Client: Which surface does this nanobody cover on its target, a Weeksellaceae peptidase S24/S26A/S26B/S26C domain-containing protein?

Target: MIKDKETVFFAKVSGDSLSGIGIFDGNLLVIQKGMLPVENDIIVVFLNDEYYVKKYKPSYKRNSSELKEIRLKSENPAYNDLYADENSEFFYWGLVTSNINIFR

Starting nanobody: QVQLQESGGGLVQAGGSLRLSCTASGRTDSISSMGWFRQAPGKEREFVATVVWVTGSTDYADSVKGRFTISRDNAKNTVYLQMNSLKPEDTAVYYCAASRRLRSTTEENYDYWGQGTQVTVSS

In silico complex, binder last:
Amino acid sequence: MIKDKETVFFAKVSGDSLSGIGIFDGNLLVIQKGMLPVENDIIVVFLNDEYYVKKYKPSYKRNSSELKEIRLKSENPAYNDLYADENSEFFYWGLVTSNINIFR
Amino acid sequence: QVQLQESGGGLVQAGGSLRLSCTASGRTDSISSMGWFRQAPGKEREFVATVVWVTGSTDYADSVKGRFTISRDNAKNTVYLQMNSLKPEDTAVYYCAASRRLRSTTEENYDYWGQGTQVTVSS
């Protein structure tokens, strides 16, 4: 549930789990709070005990609107996908809307 | 930390409809799903419906499928329970609940609870 006012935040990327889509260590993410994601958005999410930046891929049970799980996809083959299911502590924090390459 | 405030309960004749509302306030950044439970006199509290906040995906107890609809309004931090074709056996105190878990139909997995609102369906 998102209660915060629609606001924009900046976060510096550490690591390379999204390098396959051009997001590299030291880049600056622009994050929008207050907007719900759609499939394939890049999101900031809390899963169990850590925050992640991942591609959002919900899936549903066969012939149902019932959620099966949320796949949190890495865009670097060196990293495994994460999955949130009914037992997961899960919090969607914000939507990554853009990425700023900083060359200095 | 999280406060849940229900409204919309009351007395209605069998076959009628009611809409319950529940608004979340406080530190809501840990809430992943919200739902409704109910407790009839002399019975254990039972699951009614839940919605996964990020996806809008829903789940229902078998006894209410096709008659009740849960929905959420992200802008208002509010969930609704539209109750149609009400029966005397739907008479209960209805509780709004919120969970840090993505989805659950088990009351032990709900972390925050409202005070309850009475729904009475007369025959």

Consultant: It covers aromatic-rich strands, including target Tyr56 and Phe90 to Trp93, and neighboring loops bearing Leu67 and several glutamates. Numbering runs sequentially along each chain, without an antibody scheme. All structures and outcomes here are computed, not measured.

Client: Nanobody Val54, in CDR2, nestles against target Pro37, Tyr56, Phe90 and Tyr92. Does tyrosine in its place weaken binding?

Consultant: Yes, the prediction is far worse. No reliable pose emerges, perhaps because the ring overfills this hydrophobic pocket.

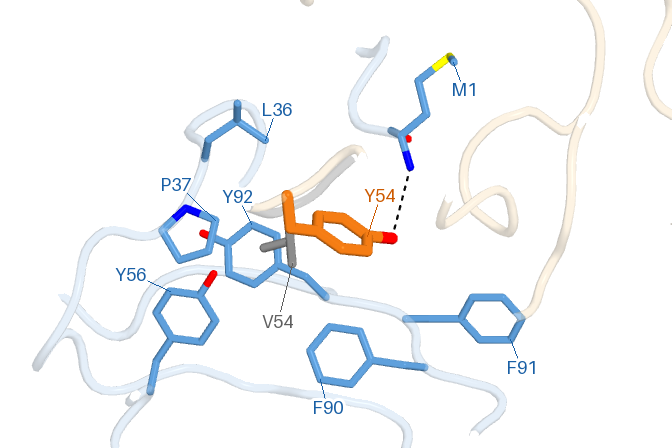
Tyrosine (orange) in place of Val54 (gray), with target residues in blue, including Pro37, Tyr56, Phe90 and Tyr92. Each close-up shows one of several predicted models, with close polar atoms joined by dashes; the text follows the consensus of the predictions, so the two can differ.

Client: How does proline in place of that same Val54 rank?

Consultant: Far below the parent sequence, our best so far, in predicted binding. Its placement is also uncertain; proline may distort the loop.

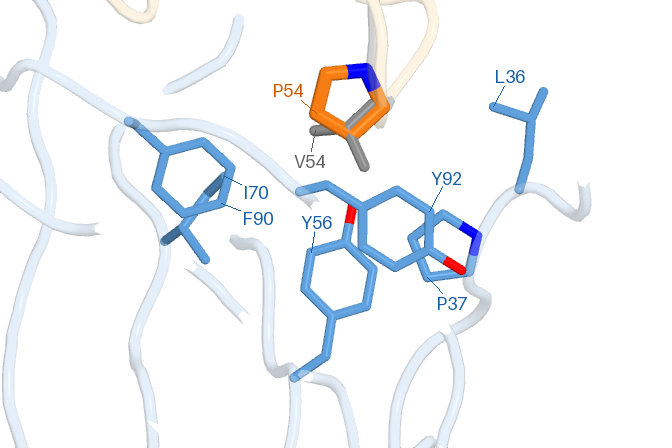
Proline in place of Val54, with target Pro37, Tyr56 and Phe90.

Client: CDR2's Asp59 lies near target Glu66. With phenylalanine there, binding stays about equal: true or false?

Consultant: False; predicted binding improves, and this mutant becomes the parent sequence. The ring rests on Glu66, and nanobody Arg101 gains contact with target Ser88. Removing repulsion between two acids probably helps.

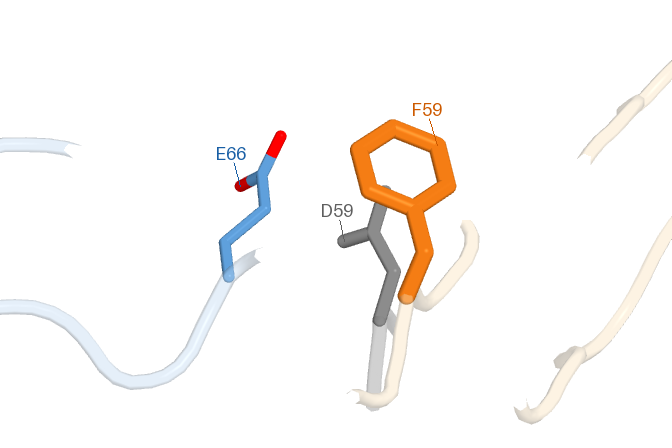
Phenylalanine in place of Asp59, with target Glu66.

Client: Is isoleucine in place of Val54, in its largely aromatic pocket, deleterious?

Consultant: No, it is predicted to be neutral, so valine stays. Isoleucine touches the same residues, suggesting room for a slightly longer branched chain.

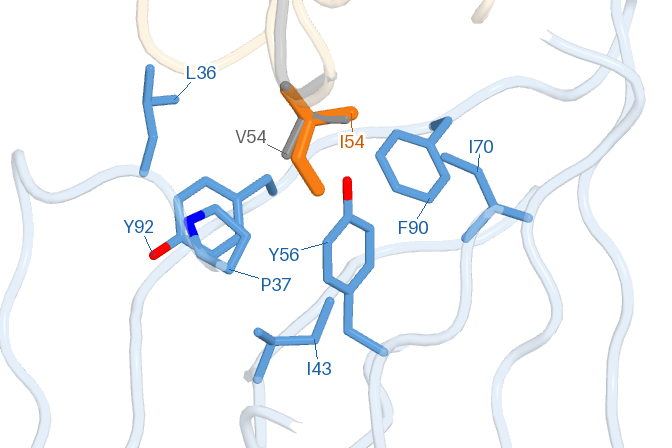
Isoleucine in place of Val54, with target Pro37, Tyr56 and Tyr92.

Client: CDR2's Thr58 grazes target Ser65 and Glu66. Which binds more strongly, the parent sequence or a mutant with arginine there?

Consultant: Neither; they look equivalent in the predictions, and threonine stays. Arginine finds no lasting partner, so its charge apparently goes unused.

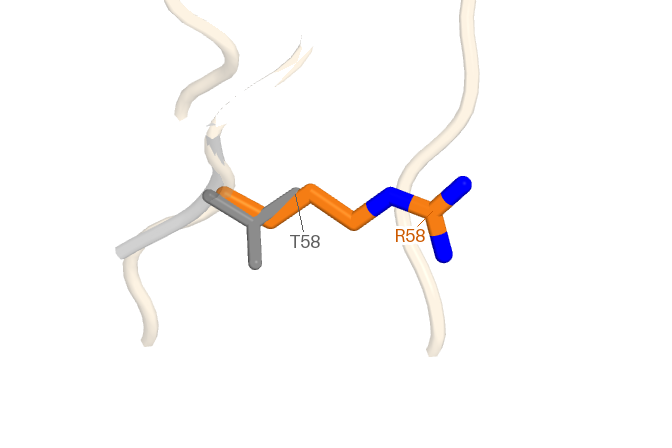
Arginine in place of Thr58, with no target residue near enough to draw.

Client: CDR3's Leu102 sits against target Leu67, Ile70, Ala84, Asp85 and Phe90, with a backbone hydrogen bond to Ser88. Is arginine there worse?

Consultant: Yes, predicted binding falls sharply. Arginine keeps that bond, reaches target Glu86 and bonds to Ala84's backbone, but leaves Phe90. Nanobody Arg101 and Arg103 lose contacts too. A charge likely suits this greasy pocket poorly.

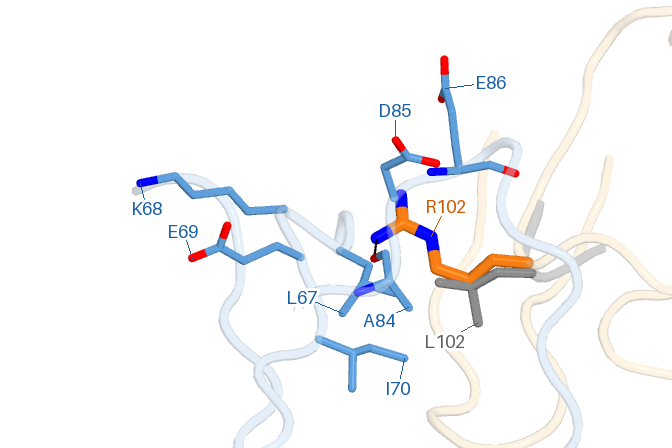
Arginine in place of Leu102, with target Leu67, Ile70 and Ala84.

Client: CDR1's Ser32 hydrogen-bonds to target Phe90's backbone. Where does glycine in its place rank?

Consultant: Higher in predicted binding, making it the new parent sequence. Glycine only brushes Phe90 and Phe91, but nanobody Asp29 now touches and hydrogen-bonds to target Trp93. Losing the side chain may let the loop settle better.

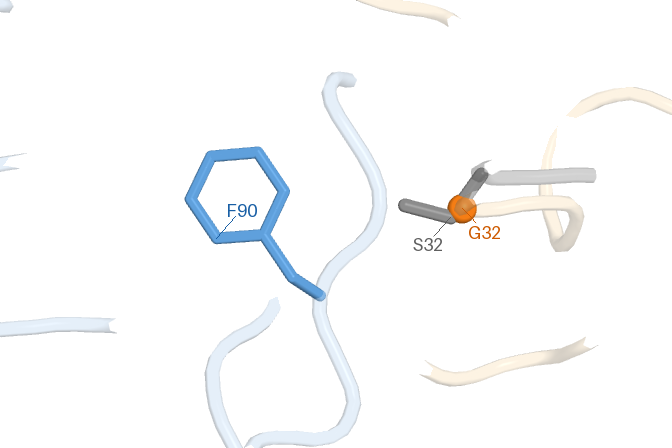
Glycine in place of Ser32, with target Phe90.

Client: Take valine in place of Ser30, alanine in place of Val54 and asparagine in place of Arg101. CDR1's Ser30 touches target Phe91, Val54 fills its pocket, and CDR3's Arg101 contacts target Asn87 and Ser88. Binding holds level: true or false?

Consultant: False; it is predicted to be much worse. Valine keeps Phe91, alanine hardly reaches the pocket walls, and asparagine retains only Ser88. An underfilled pocket is plausible, but no swap is isolated.

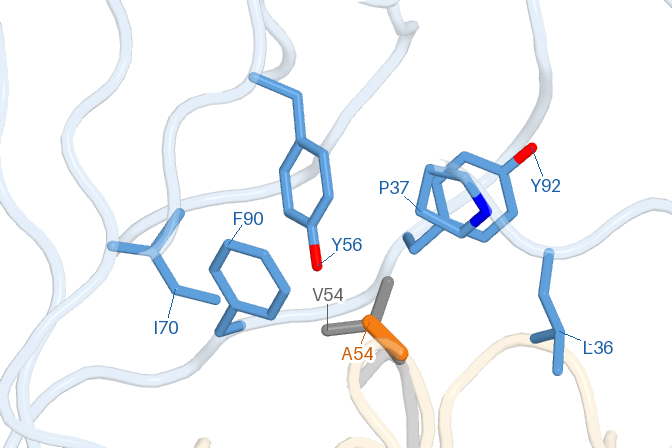
Alanine in place of Val54, with target Pro37, Tyr56 and Phe90.

Client: CDR1's Asp29 forms a salt bridge with target Lys33, besides its Trp93 contacts. Is phenylalanine there harmful?

Consultant: No, the predicted effect is neutral, and aspartate stays. The ring lies against Trp93, perhaps offsetting the lost polar bonds.

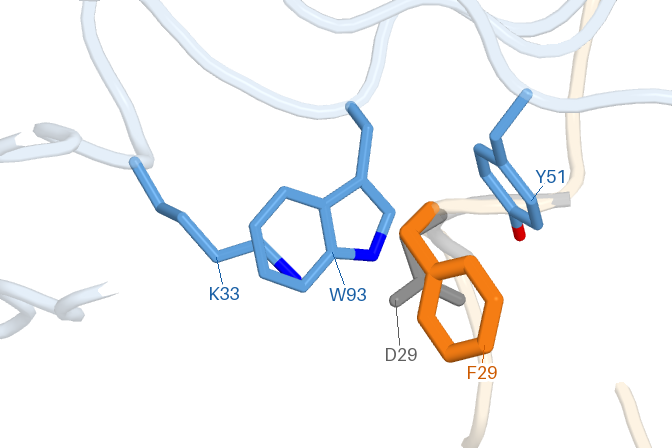
Phenylalanine in place of Asp29, with target Lys33 and Trp93.

Client: Combine that swap with arginine in place of Ser30, beside target Phe91, and glycine in place of CDR2's Thr55, which rests on target Leu67. Which sequence binds more strongly?

Consultant: The parent sequence, by a wide predicted margin. The pose shifts: phenylalanine keeps Trp93, arginine skims Phe91, and glycine leaves Leu67, just grazing target Tyr56. Losing the Leu67 contact may contribute.

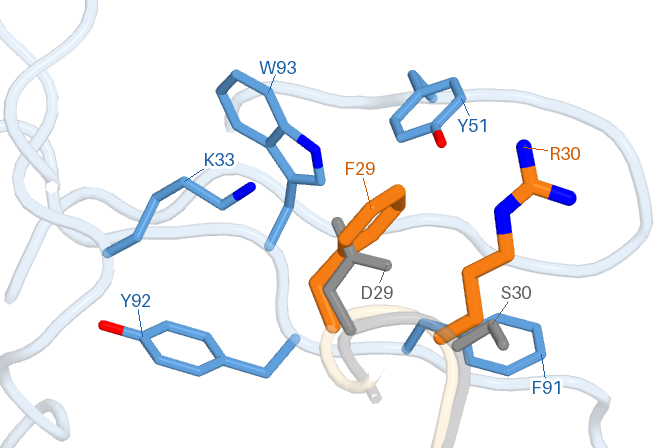
Phenylalanine in place of Asp29 and arginine in place of Ser30, with target Phe91 and Trp93.

Client: Is arginine alone in place of Ser30, against target Phe91, worse?

Consultant: No, predicted binding is comparable; serine stays. Arginine touches Phe91, though nanobody Asp29 loses target Lys33 and Trp93. With both CDR1 swaps tolerated singly, the preceding loss probably reflects glycine at 55 or the combination.

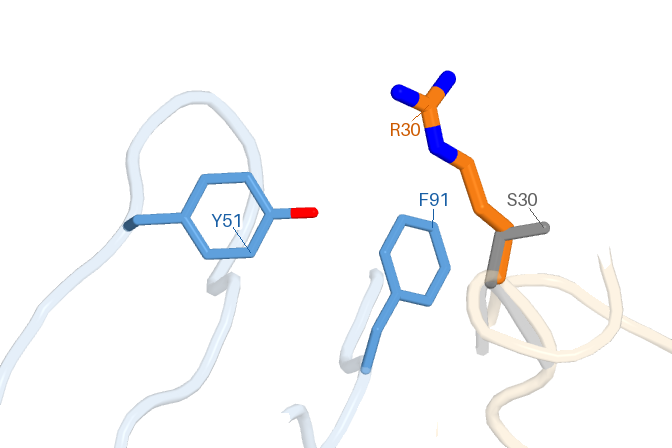
Arginine in place of Ser30, with target Tyr51 and Phe91.

Client: How about tyrosine in place of Asp29, leucine in place of Gly32 and asparagine in place of Thr55? The originals meet target Lys33 and Trp93, the edge of Phe90 and Phe91, and Leu67, respectively.

Consultant: That mutant is predicted far below the parent sequence, without a dependable pose. Leucine may crowd the target strand, though the swaps cannot be separated.

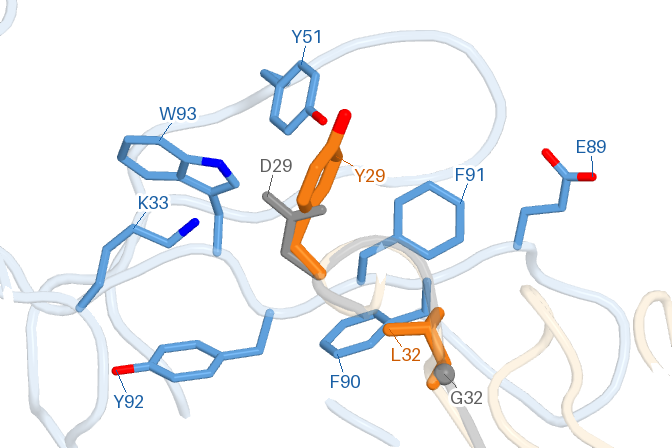
Tyrosine in place of Asp29 and leucine in place of Gly32, overlaid on the parent sequence's pose, with target Phe90 and Trp93.

Client: Methionine in place of Ser30, next to target Phe91, binds about equally: true or false?

Consultant: True, as modelled, so serine remains. Methionine keeps the Phe91 contact, while nanobody Asp29 loses its partners; the contacts don't explain why that costs so little.

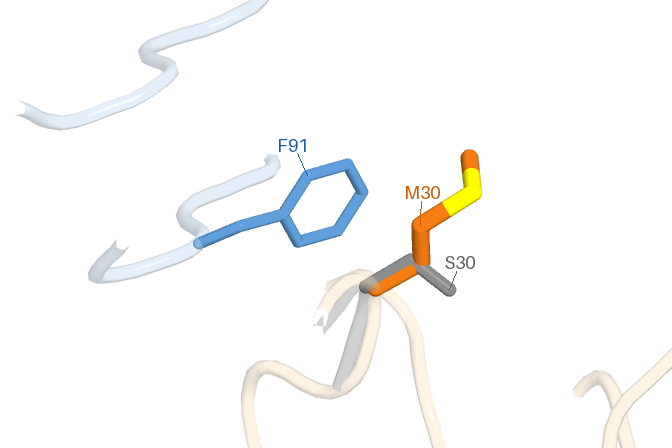
Methionine in place of Ser30, with target Phe91.

Client: Does glycine in place of Ser30, at that same contact, hurt?

Consultant: No, it is predicted to be neutral and is not kept. Glycine scarcely meets target Phe91, and nanobody Asp29 loses target Trp93. Position 30 seems undemanding.

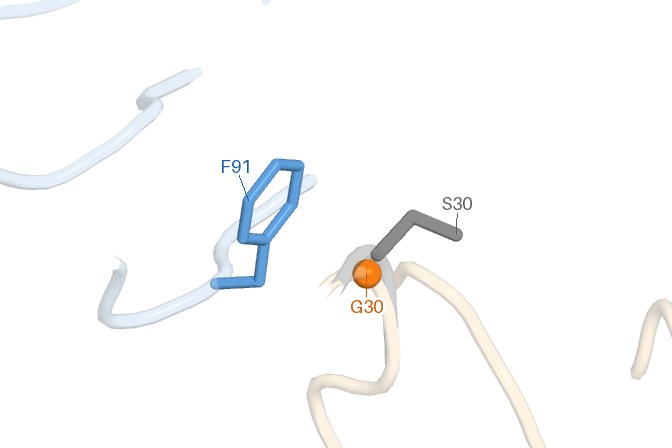
Glycine in place of Ser30, with target Phe91.

Client: Consider alanine in place of Ser30, isoleucine in place of Ser57 and asparagine in place of Phe59. Ser30 touches target Phe91, CDR2's Ser57 bonds to the backbone of target Ser65 and Leu67, and Phe59 leans on Glu66. Which sequence wins?

Consultant: The parent sequence is predicted to be much stronger. Alanine keeps Phe91, isoleucine meets target Tyr60 and Leu67 without hydrogen bonds, and asparagine hardly reaches Glu66. Given position 30's tolerance, the CDR2 swaps are likelier causes.

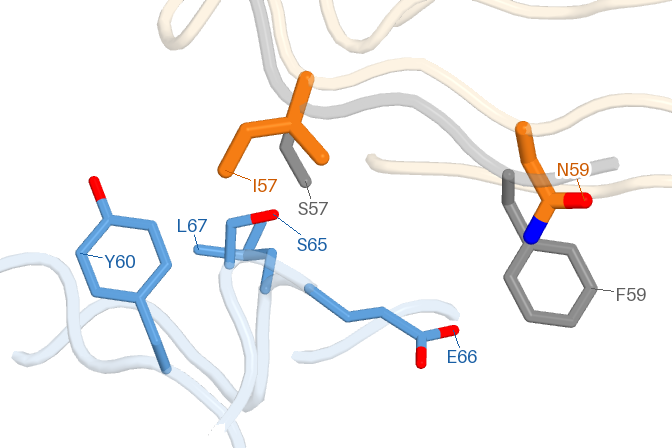
Isoleucine in place of Ser57 and asparagine in place of Phe59, with target Tyr60, Glu66 and Leu67.

Client: Take isoleucine in place of Ser30, tyrosine in place of Ile31 and methionine in place of Phe59. Ser30 and Phe59 have those same partners, while CDR1's Ile31 brushes target Phe90 and Phe91. Is this worse?

Consultant: No, it is predicted to be better and becomes the parent sequence. Isoleucine touches Phe91, while tyrosine and methionine make only glancing contacts. Nanobody Arg101 loses target Ser88 and Arg103 its Glu66 salt bridge, but Gly32 gains a backbone hydrogen bond with target Phe90. That may explain the gain, though no single swap can be credited.

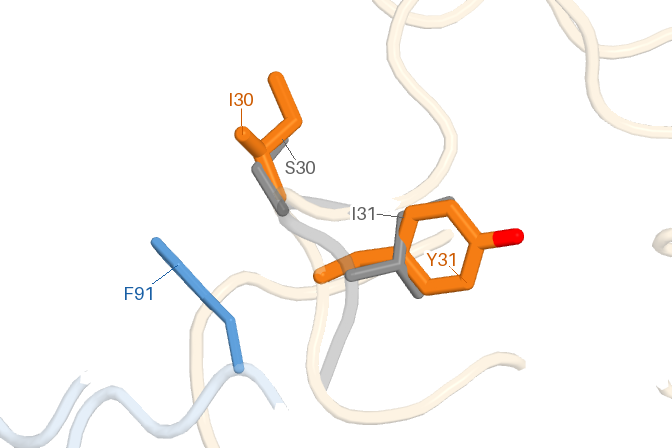
Isoleucine in place of Ser30 and tyrosine in place of Ile31, with target Phe91.

Client: How does glutamine in place of that backbone-bonded Gly32 rank?

Consultant: Far lower in predicted binding. Glutamine presses on target Phe90 without the bond, and nanobody Asp29 loses target Trp93. The side chain probably holds the loop away.

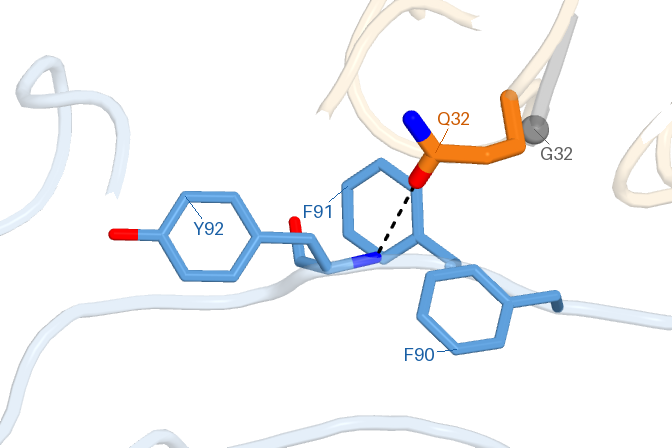
Glutamine in place of Gly32, with target Phe90, Phe91 and Tyr92.

Client: Which design is best overall?

Consultant: The one carrying Ile30, Tyr31, Gly32 and Met59, with a confidently modelled interface and far better predicted binding than the start.

Final nanobody: QVQLQESGGGLVQAGGSLRLSCTASGRTDIYGSMGWFRQAPGKEREFVATVVWVTGSTMYADSVKGRFTISRDNAKNTVYLQMNSLKPEDTAVYYCAASRRLRSTTEENYDYWGQGTQVTVSS

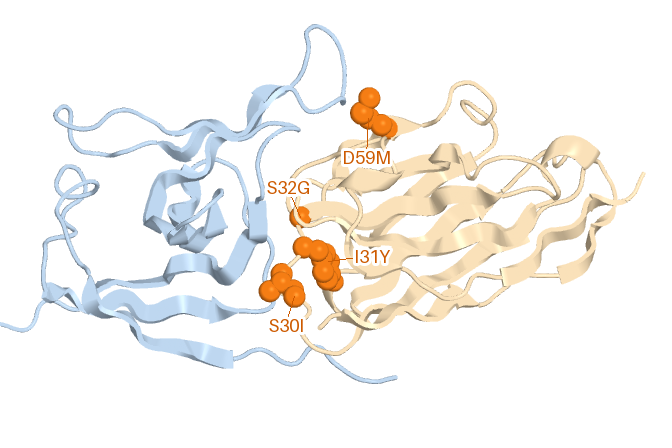
The final complex, with target pale blue, nanobody pale orange and side chains differing from the start as orange spheres.

Client: What does this target want from a binder?

Consultant: The predictions favor two hydrophobic anchors: valine or isoleucine at nanobody position 54, among target Pro37, Tyr56, Phe90 and Tyr92, and leucine at 102, against target Leu67, Ile70 and Phe90. They favor glycine at 32, close to the Phe90 strand, and a nonpolar residue at 59, near target Glu66.

Nanobody Thr55 and Ser57 look worth keeping against the Leu67 loop, although they change only in combinations. Nanobody Arg100 and Arg103, never swapped, pair with target Glu89 and Glu86. Positions 29, 30 and 58 appear more forgiving. Avoid tyrosine or proline at 54, arginine at 102, bulk at 32 and an acid at 59.